# A helical minibinder against a DUF1810 protein

The target was a DUF1810 domain-containing protein from Synechococcales, possibly one domain of a longer chain.

Target sequence: MTQKDLHRFFQAQNNGSPSTYNSALAELAIGRKTGHWIWFVLPQLAGLGHSEMAKRYGLADLEEARDYLADPLLGQRLQAVISVIDEQLNQPAQSLELLMGGELDAAKTVSSLTLFEAAGMKSATLLLDRVGRRCERTLHKCRSDSQIDHQTL

Starting binder, 91 residues: MSKKKLIKLAIEIILEIVELIRQIFALIRGIRNGGSDEAISEAIQALVPSFEYLYELIWDFQDAFFKLLRKENNLDEDEDEDEEEEEEEER

Folding the sequences together gives this model.
């Protein structure tokens, strides 16, 4: 089994009634994440987390992140999540840490956005610039892969 | 920012433990009150992500704690760079 099987995200996000994706979007729209859905709604690069959820839903590399973004449903859902987060940060008393229910999930959000910025998602770049943070571990891994590719070409 | 990060993680751990205990009591009450098999199954499944989240919080606390211990045990060049980064983050 490879981590490049995007089906795991469809299954996790479509689970339940209402679906976990719709519940996640509703929580963010209200202004506070309360469920534990970060791993498969805002996936980060593999190797950054230690839990079984982090291992299962880690994106293997930048190529898988590009595939995720290019998927018509997953890419649209990611954009919708970013849009709701961006709108919530317009509120005077809101912060990414408060919205995400703590620093752990705020950091995972930054890590996920940093990966998708590297995959070419401009709305991720804009939100990261607004938040004033990037995930250095993600940048390092993406930079190292880029240098290796250039050397072999 | 290491000390500030440790305190925030400790608070988050305590809050998640309290929430997890609440979920377990709600599950027990559901079983005693004859809750539907579907409701009980959903409550059990919700415990899995809650335990995974708690595990990740504890991991981050341990990591932050040992980084602070390493700084206090005086490592040369790495300490200077870490101190510079911590000072910028504390603003």
């Amino acid at each position: 089994m490879t981590q490049k099987d995007l089906h795991r995200f469809f299954q996790a996000q479509n689970n339940g009634s209402p679906s976990t994706y719709n519940s996640a979007l509703a929580e963010l729209a209200i202004g506070r994440k309360t469920g534990h859905w970060i791993w498969f709604v805002l996936p980060q690069l593999a190797g950054l987390g230690h839990s079984e959820m982090a291992k299962r839903y880690g994106l293997a590399d930048l190529e898988e992140a590009r595939d995720y973004l290019a998927d018509p449903l997953l890419g649209q859902r990611l954009q919708a999540v970013i849009s709701v987060i961006d709108e919530q940060l317009n509120q005077p008393a809101q912060s990414l840490e408060l919205l995400m229910g703590g620093e752990l999930d705020a950091a995972k959000t930054v890590s996920s956005l940093t990966l998708f910025e590297a995959a070419g998602m401009k709305s991720a770049t804009l939100l990261l610039d607004r938040v004033g943070r990037r995930c250095e571990r993600t940048l390092h891994k993406c930079r190292s892969d880029s240098q290796i590719d250039h050397q072999t070409l | 920012m290491s000390k500030k990060k440790l305190i925030k993680l400790a608070i988050e751990i305590i809050l998640e433990i309290v929430e997890l205990i609440r979920q377990i009591f709600a599950l027990i009450r559901g079983i005693r009150n004859g809750g539907s098999d579907e409701a009980i199954s959903e409550a059990i499944q919700a415990l899995v992500p809650s335990f995974e989240y708690l595990y990740e919080l504890i991991w981050d606390f341990q990591d932050a704690f040992f980084k602070l211990l390493r700084k206090e045990n005086n490592l040369d060049e790495d300490e200077d760079e870490d101190e510079e980064e911590e000072e910028e983050e504390e603003r």

The site combined helical residues of the target (W39, M53, L104, K108) with its loop residues (H36, H50, S51). The starting binder met it mainly through helix 2, with support from helix 1. Every swap below was made in the binder, on the running best.

All structures and binding effects described here were computed, and none was measured.

## 1. P49A and Y53F

Binder P49 lay against target H36 and M53, and binder Y53 against target H36, W39, L104 and D105. Given P49A and Y53F, the model expected essentially unaltered binding, and the starting design remained the running best.

F53 kept the tyrosine's partners, suggesting that the hydroxyl contributed little. A49 only grazed target H36, W39 and M53, while binder Q45 gained a hydrogen bond to target N15.

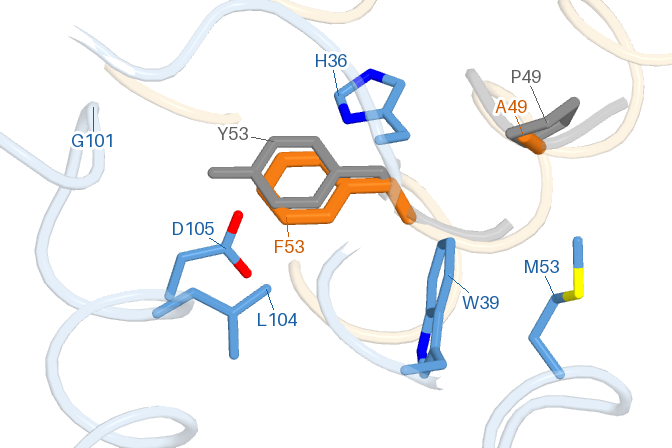
Y53F and P49A near target H36, W39, M53 and L104, with old side chains gray, new ones orange and target residues blue. Only one of the repeated predictions is pictured each time, with dashes for its possible hydrogen bonds; the description keeps to bonds found in a majority of the models.

## 2. E56Q and L57F

Binder E56 hydrogen-bonded to target W39 and S51 and formed a salt bridge with target K108; binder L57 rested against target L104. When E56Q and L57F were modeled, the complex was greatly destabilized, and both were dropped.

No reliable placement emerged. Glutamine cannot form the salt bridge, and phenylalanine may have crowded target L104.

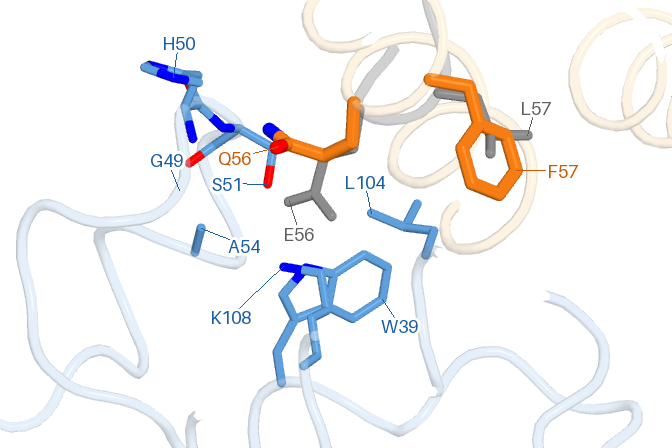
E56Q and L57F, overlaid on the earlier pose, near target W39, S51, L104 and K108.

## 3. E16S, L57Y and W59Y

Binder E16 and W59 hydrogen-bonded to target H36 and H50, respectively, and binder L57 touched target L104. Where E16S, L57Y and W59Y were made, predicted affinity fell steeply, so the running best stood.

The binder's position became uncertain. Serine may have been too short to reach its histidine, but either tyrosine could also have been responsible.

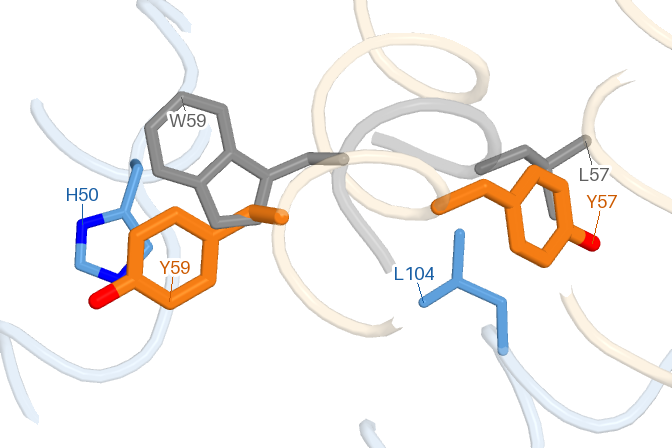
W59Y and L57Y with target H50 and L104.

## 4. E52R and L57F

Binder E52 nestled against target W39, E52 and M53, hydrogen-bonding to the backbone of the latter two, while binder L57 met target L104. Introduced into the binder, E52R and L57F gave a badly compromised predicted affinity and were discarded.

No dependable complex formed in the model. Backbone NH groups need an acceptor, which arginine's side chain lacks, although L57F was again a possible cause.

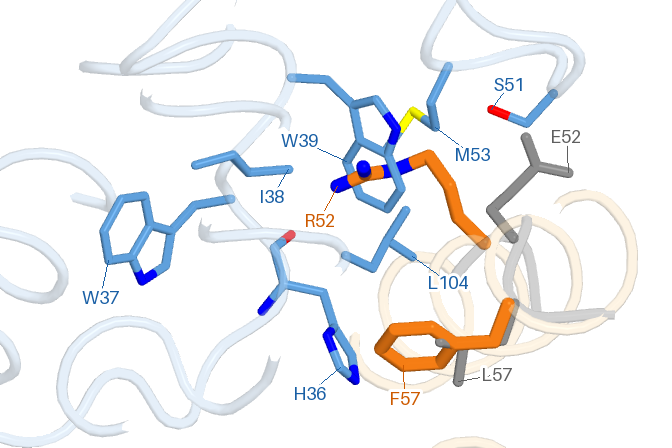
E52R and L57F, overlaid on the earlier pose, near target W39, M53 and L104.

## 5. E52N and Y53H

Binder E52 held the backbone of target E52 and M53, and binder Y53 spanned target H36, W39, L104 and D105. Given E52N and Y53H, the model expected greatly diminished binding, and the running best was retained.

The arrangement was left unresolved. Shrinking two adjacent side chains may have removed too much contact around target W39, without showing that either was unsuitable alone.

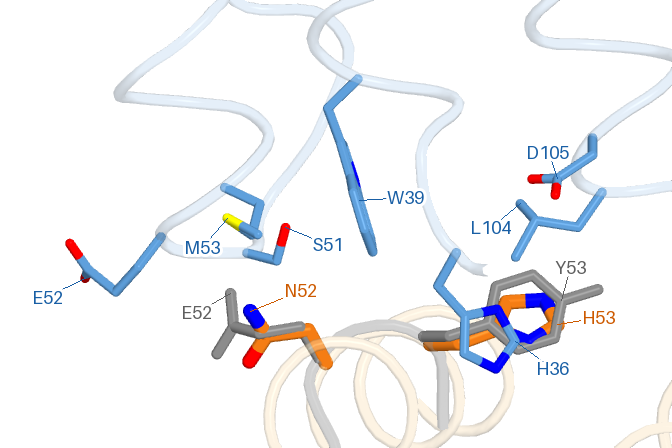
E52N and Y53H, overlaid on the earlier pose, near target H36, W39 and M53.

## 6. E12A, E52N and Y53H

This design repeated E52N and Y53H, beside target W39, and added E12A, where the glutamate had brushed target G102, E103 and L104. When the three were modeled, the complex was severely destabilized relative to the running best, and none was kept.

Docking was again uncertain. E12A did not rescue the pair, and any cost of its own was hidden.

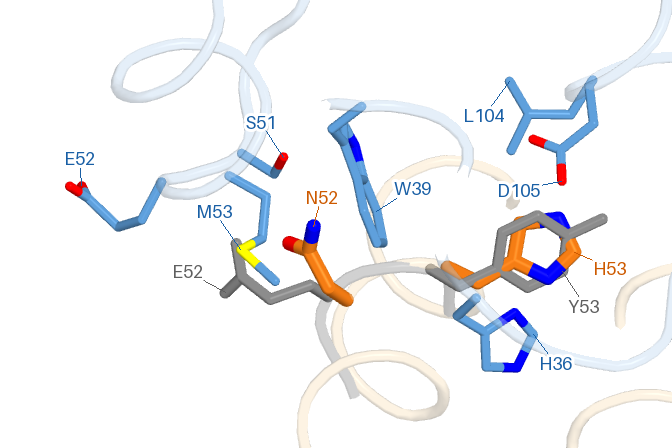
E52N and Y53H, overlaid on the earlier pose, with target W39, M53 and L104.

## 7. E12A and P49W

Binder E12 skimmed target G102, E103 and L104, and binder P49 sat against target H36 and M53. Where E12A and P49W were made, computed affinity dropped sharply, and the pair was set aside.

The model found no convincing fit. Tryptophan's fused rings may have been too broad here, or E12 may have mattered more than its light contacts implied.

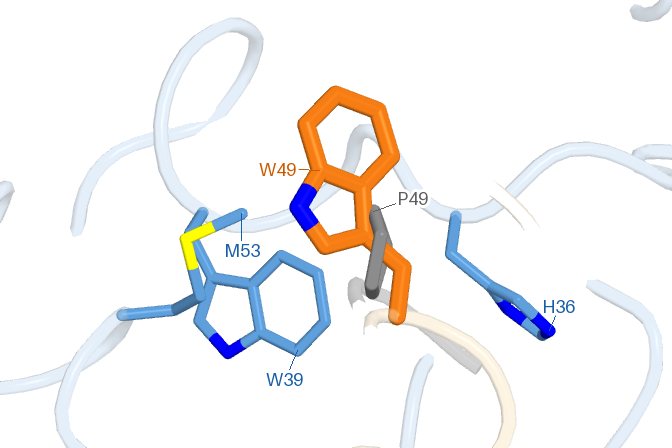
P49W, overlaid on the earlier pose, near target H36, W39 and M53.

## 8. Y53R and W59F

Binder Y53 covered target H36, W39, L104 and D105, while binder W59 leaned on and hydrogen-bonded to target H50. Introduced together, Y53R and W59F gave a much poorer predicted affinity and went no further.

No trustworthy geometry resulted. Phenylalanine lacks tryptophan's hydrogen-bond donor, and arginine may have placed a charge awkwardly among rings and a leucine.

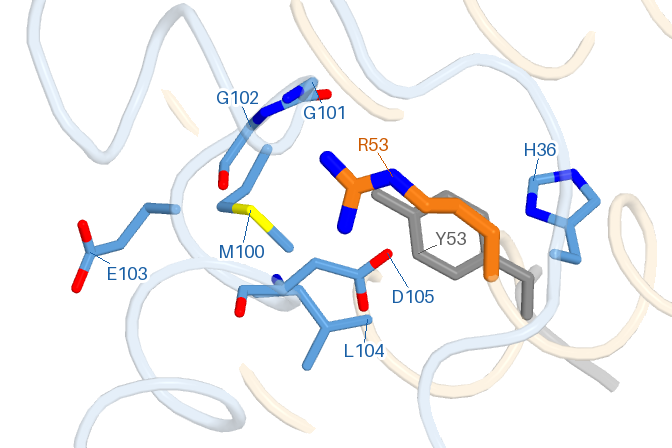
Y53R, overlaid on the earlier pose, near target H36, L104 and D105.

## 9. E12Q and E52L

Binder E12 lay at the fringe of target G102, E103 and L104, and binder E52 bonded to the backbone of target E52 and M53. Given E12Q and E52L, the model expected far weaker binding, leaving the running best unchanged.

The binder could not be placed with confidence. Leucine's side chain cannot hydrogen-bond, a plausible cause, though E12Q was not tested separately.

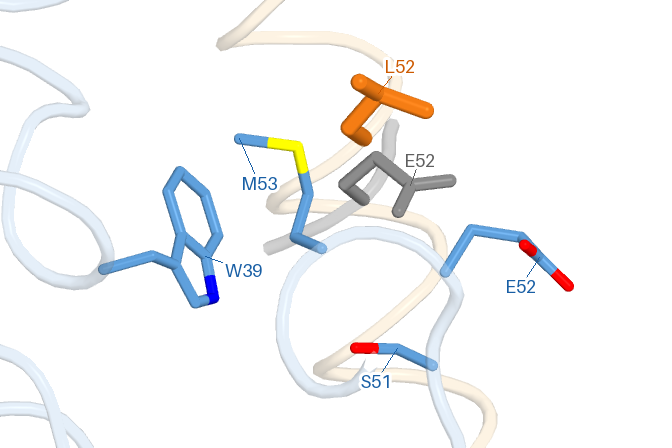
E52L with target W39, S51, E52 and M53.

## 10. E52Q and D60L

Binder E52 engaged target W39 and the backbone of target E52 and M53; binder D60 scarcely reached target L104. When E52Q and D60L were modeled, the complex was strongly destabilized, and neither was adopted.

Its geometry was undetermined. Glutamine can still accept hydrogen bonds and leucine seemed a natural neighbor for target L104, so the earlier contacts offered no clear explanation.

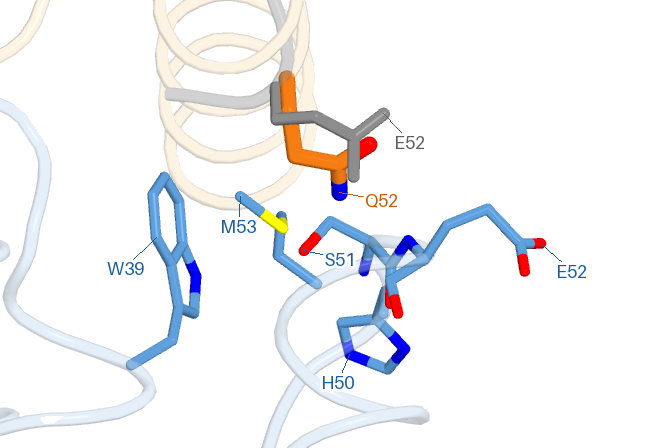
E52Q, overlaid on the earlier pose, near target W39, E52 and M53.

## 11. E56D and L57A

Binder E56 linked target W39, S51 and K108, and binder L57 covered target L104. Where E56D and L57A were made, predicted affinity plunged, and the running best stayed in place.

No credible binding mode appeared. Aspartate kept the charge with less reach, while alanine removed most of a hydrophobic side chain. Together they may have left this stretch of helix 2 with too little grip.

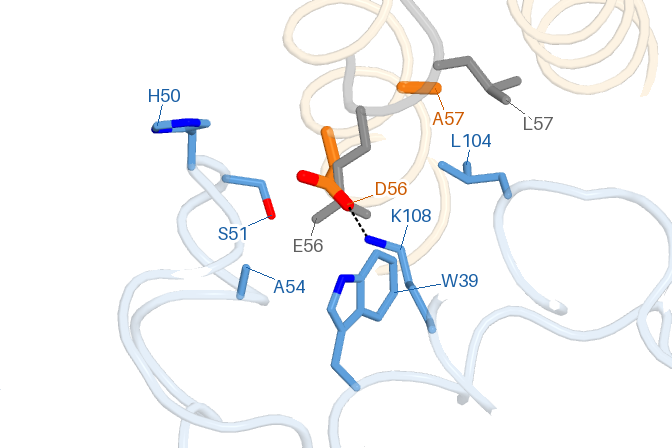
E56D and L57A with target W39, S51, L104 and K108.

## 12. E56R and L57F

Binder E56 paired with target K108 and bonded to target W39 and S51, next to the contact between binder L57 and target L104. Introduced into the binder, E56R and L57F severely compromised the computed affinity and were rejected.

The model settled on no clear orientation. Arginine probably repelled the target lysine, although L57F again prevented a clean attribution.

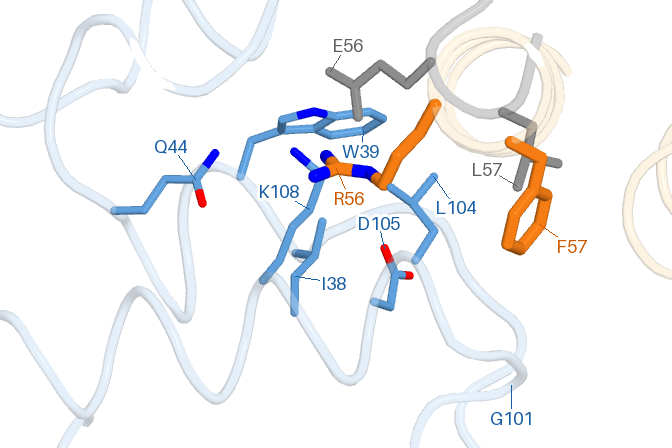
E56R and L57F, overlaid on the earlier pose, near target W39, L104 and K108.

## 13. Y53N and W59E

Binder Y53 touched target H36, W39, L104 and D105, and binder W59 engaged target H50. Given Y53N and W59E, the model expected much diminished binding, so the starting design was still the running best.

Placement was unreliable. Removing two large aromatic groups at once may have cost more buried surface than this interface could spare.

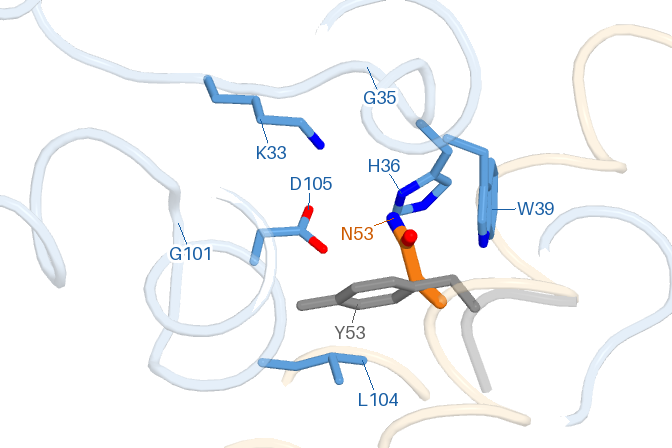
Y53N, overlaid on the earlier pose, near target H36, W39 and L104.

## 14. P49Y and E52N

Binder P49 touched target H36 and M53, while binder E52 met target W39 and bonded to the backbone of target E52 and M53. When P49Y and E52N were modeled, the complex was greatly stabilized, and this design became the running best.

Y49 reached target W39 and F40 as well as H36 and M53. N52 preserved the backbone hydrogen bonds and added one to target S51, and binder Q45 bonded to target N15. The tyrosine probably filled an aromatic patch that proline had left open, while a neutral amide may have sat more comfortably beside the target's acidic E52. Neither swap was isolated, but E52N had now fared very differently with P49Y than with Y53H.

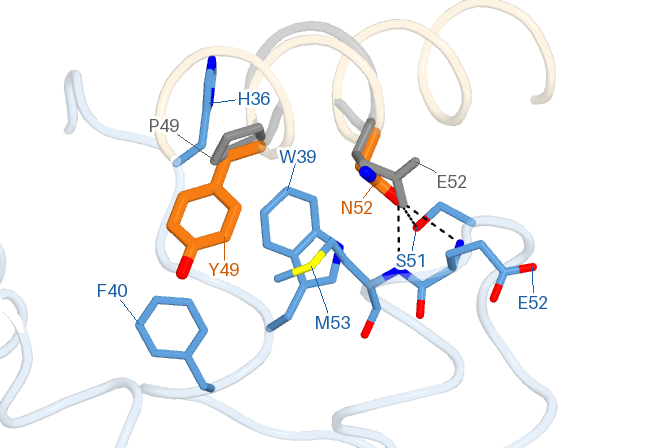
E52N and P49Y with target H36, W39, F40, S51 and M53.

## 15. E19R and D60F

Binder E19 had no persistent partner, and binder D60 only brushed target L104. Where E19R and D60F were made, predicted affinity climbed, and both joined the running best.

R19 hydrogen-bonded to the backbone of target T34 and lay along target H36. F60 settled against target E103, L104 and A107, although binder K8 lost its salt bridge to target E97. The pair apparently extended the interface at both ends, with a long donor reaching a loop and a ring covering a partly hydrophobic surface.

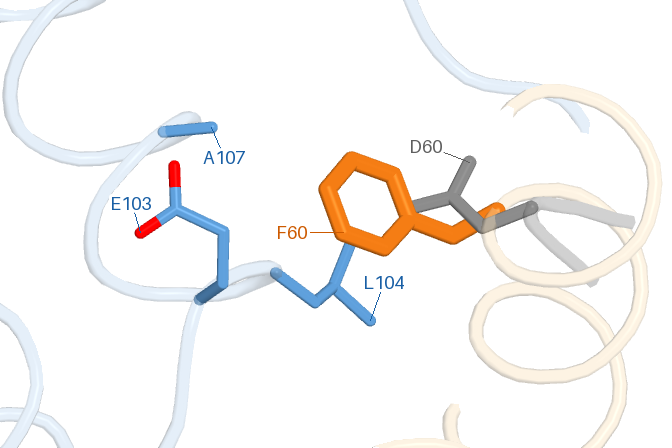
D60F with target E103, L104 and A107.

## 16. Y49K and Y53N

Binder Y49 lay against target W39, F40 and M53, and binder Y53 against target H36, W39, L104 and D105. Introduced together, Y49K and Y53N gave a greatly reduced predicted affinity and were not carried forward.

No well-defined complex remained. Both rings beside target W39 were gone, and lysine probably suited the hydrophobic patch poorly.

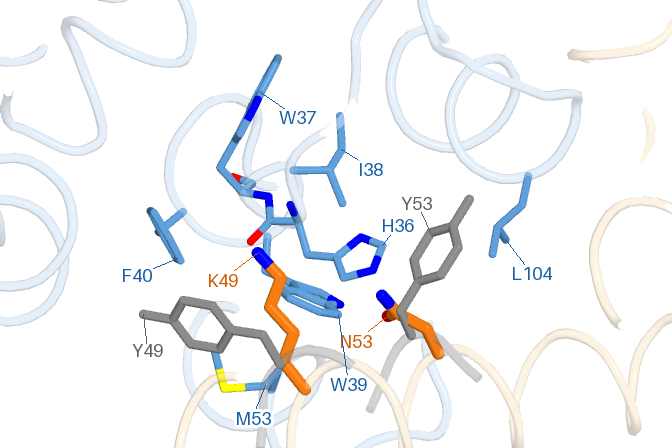
Y53N and Y49K, overlaid on the earlier pose, near target H36, W39, F40 and M53.

## 17. Y53N, E56D and E81G

Binder Y53 spanned target H36, W39, L104 and D105; binder E56 linked target W39, S51 and K108; and binder E81, in the acidic tail, had no lasting contact. Given Y53N, E56D and E81G, the model expected improved binding, and the design became the running best.

N53 touched only target H36 and W39. D56 kept the hydrogen bonds and salt bridge, added a bond to the backbone of target S51, and lay against target K108. G81 stayed clear of the target. Binder N52 lost its bond to target S51, and binder E16 no longer lay against target H36.

The shorter side chains may have let helix 2 seat more closely. Y53N and E56D had each appeared in poorer designs, but here Y49, L57 and W59 were all present, along with F60, so their value probably depended on their neighbors.

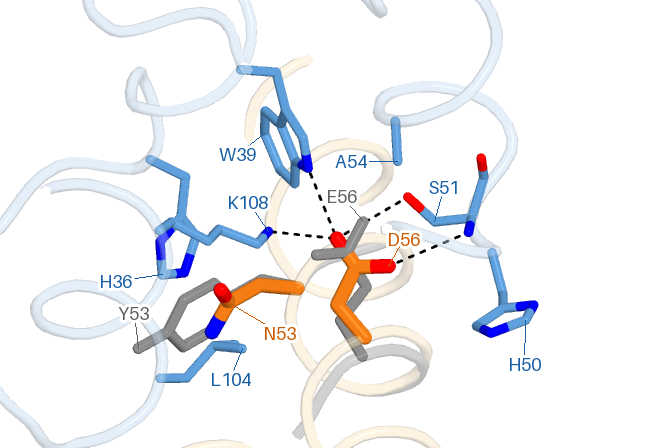
E56D and Y53N with target H36, W39, S51 and K108.

## 18. D82W and E85P

Binder D82 and E85 lay in the tail, without regular target partners. When D82W and E85P were modeled, the complex was heavily destabilized, and the running best was kept.

The binder's placement became doubtful, a result the interface contacts did not explain.

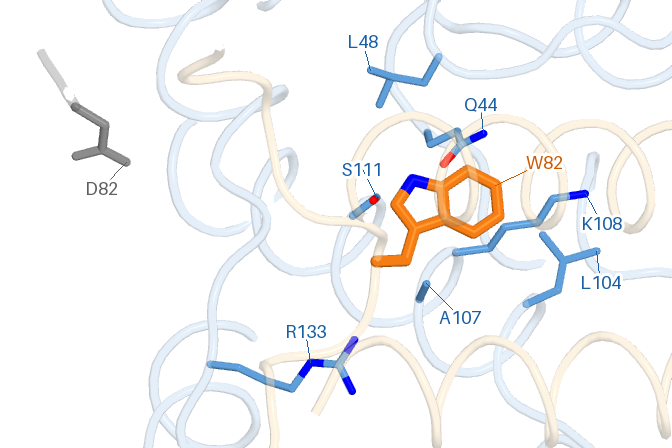
D82W, overlaid on the earlier pose, near target L104, A107, K108 and R133.

## What the target wanted from a binder

Design 17 was the best overall, carrying E19R, P49Y, E52N, Y53N, E56D, D60F and E81G. Its interface was modeled with confidence, and its predicted binding was far better than the starting design's.

Final sequence: MSKKKLIKLAIEIILEIVRLIRQIFALIRGIRNGGSDEAISEAIQALVYSFNNLYDLIWFFQDAFFKLLRKENNLDEDEDGDEEEEEEEER

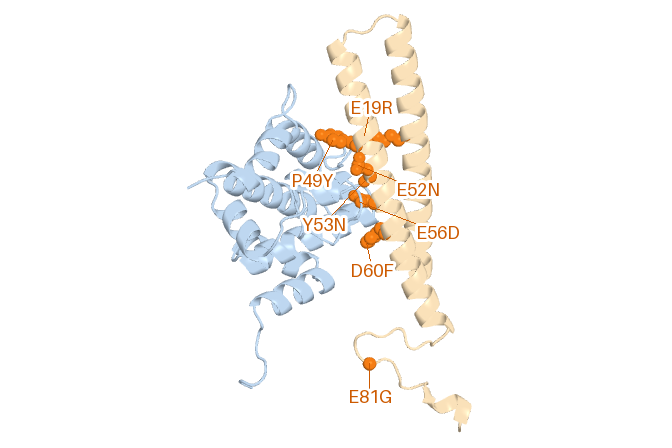
The final complex, with the target pale blue, the binder pale orange and side chains that differ from the start as orange spheres.

The predictions favored a polar center on helix 2, flanked by hydrophobic contacts. At the center, binder position 52 suited a short amide bonding to the backbone of target E52 and M53, and position 56 a carboxylate joining target W39, S51 and K108. Position 53 accepted tyrosine or phenylalanine at the outset, and asparagine in the final setting.

On the flanks, they favored binder Y49 against target H36, W39, F40 and M53, binder L57 and F60 around target L104, and binder Y55 and W59 beside target H50. Helix 1 contributed E16 and R19, bonding to target H36 and T34, while binder K8, L9 and E12 met target E103.

The predictions argued against losing the acceptor at binder position 52 or the negative charge at 56, replacing L57 or W59, and removing the rings at 49 and 53 together. Because swaps always came in groups, these preferences applied to combinations more surely than to any single residue.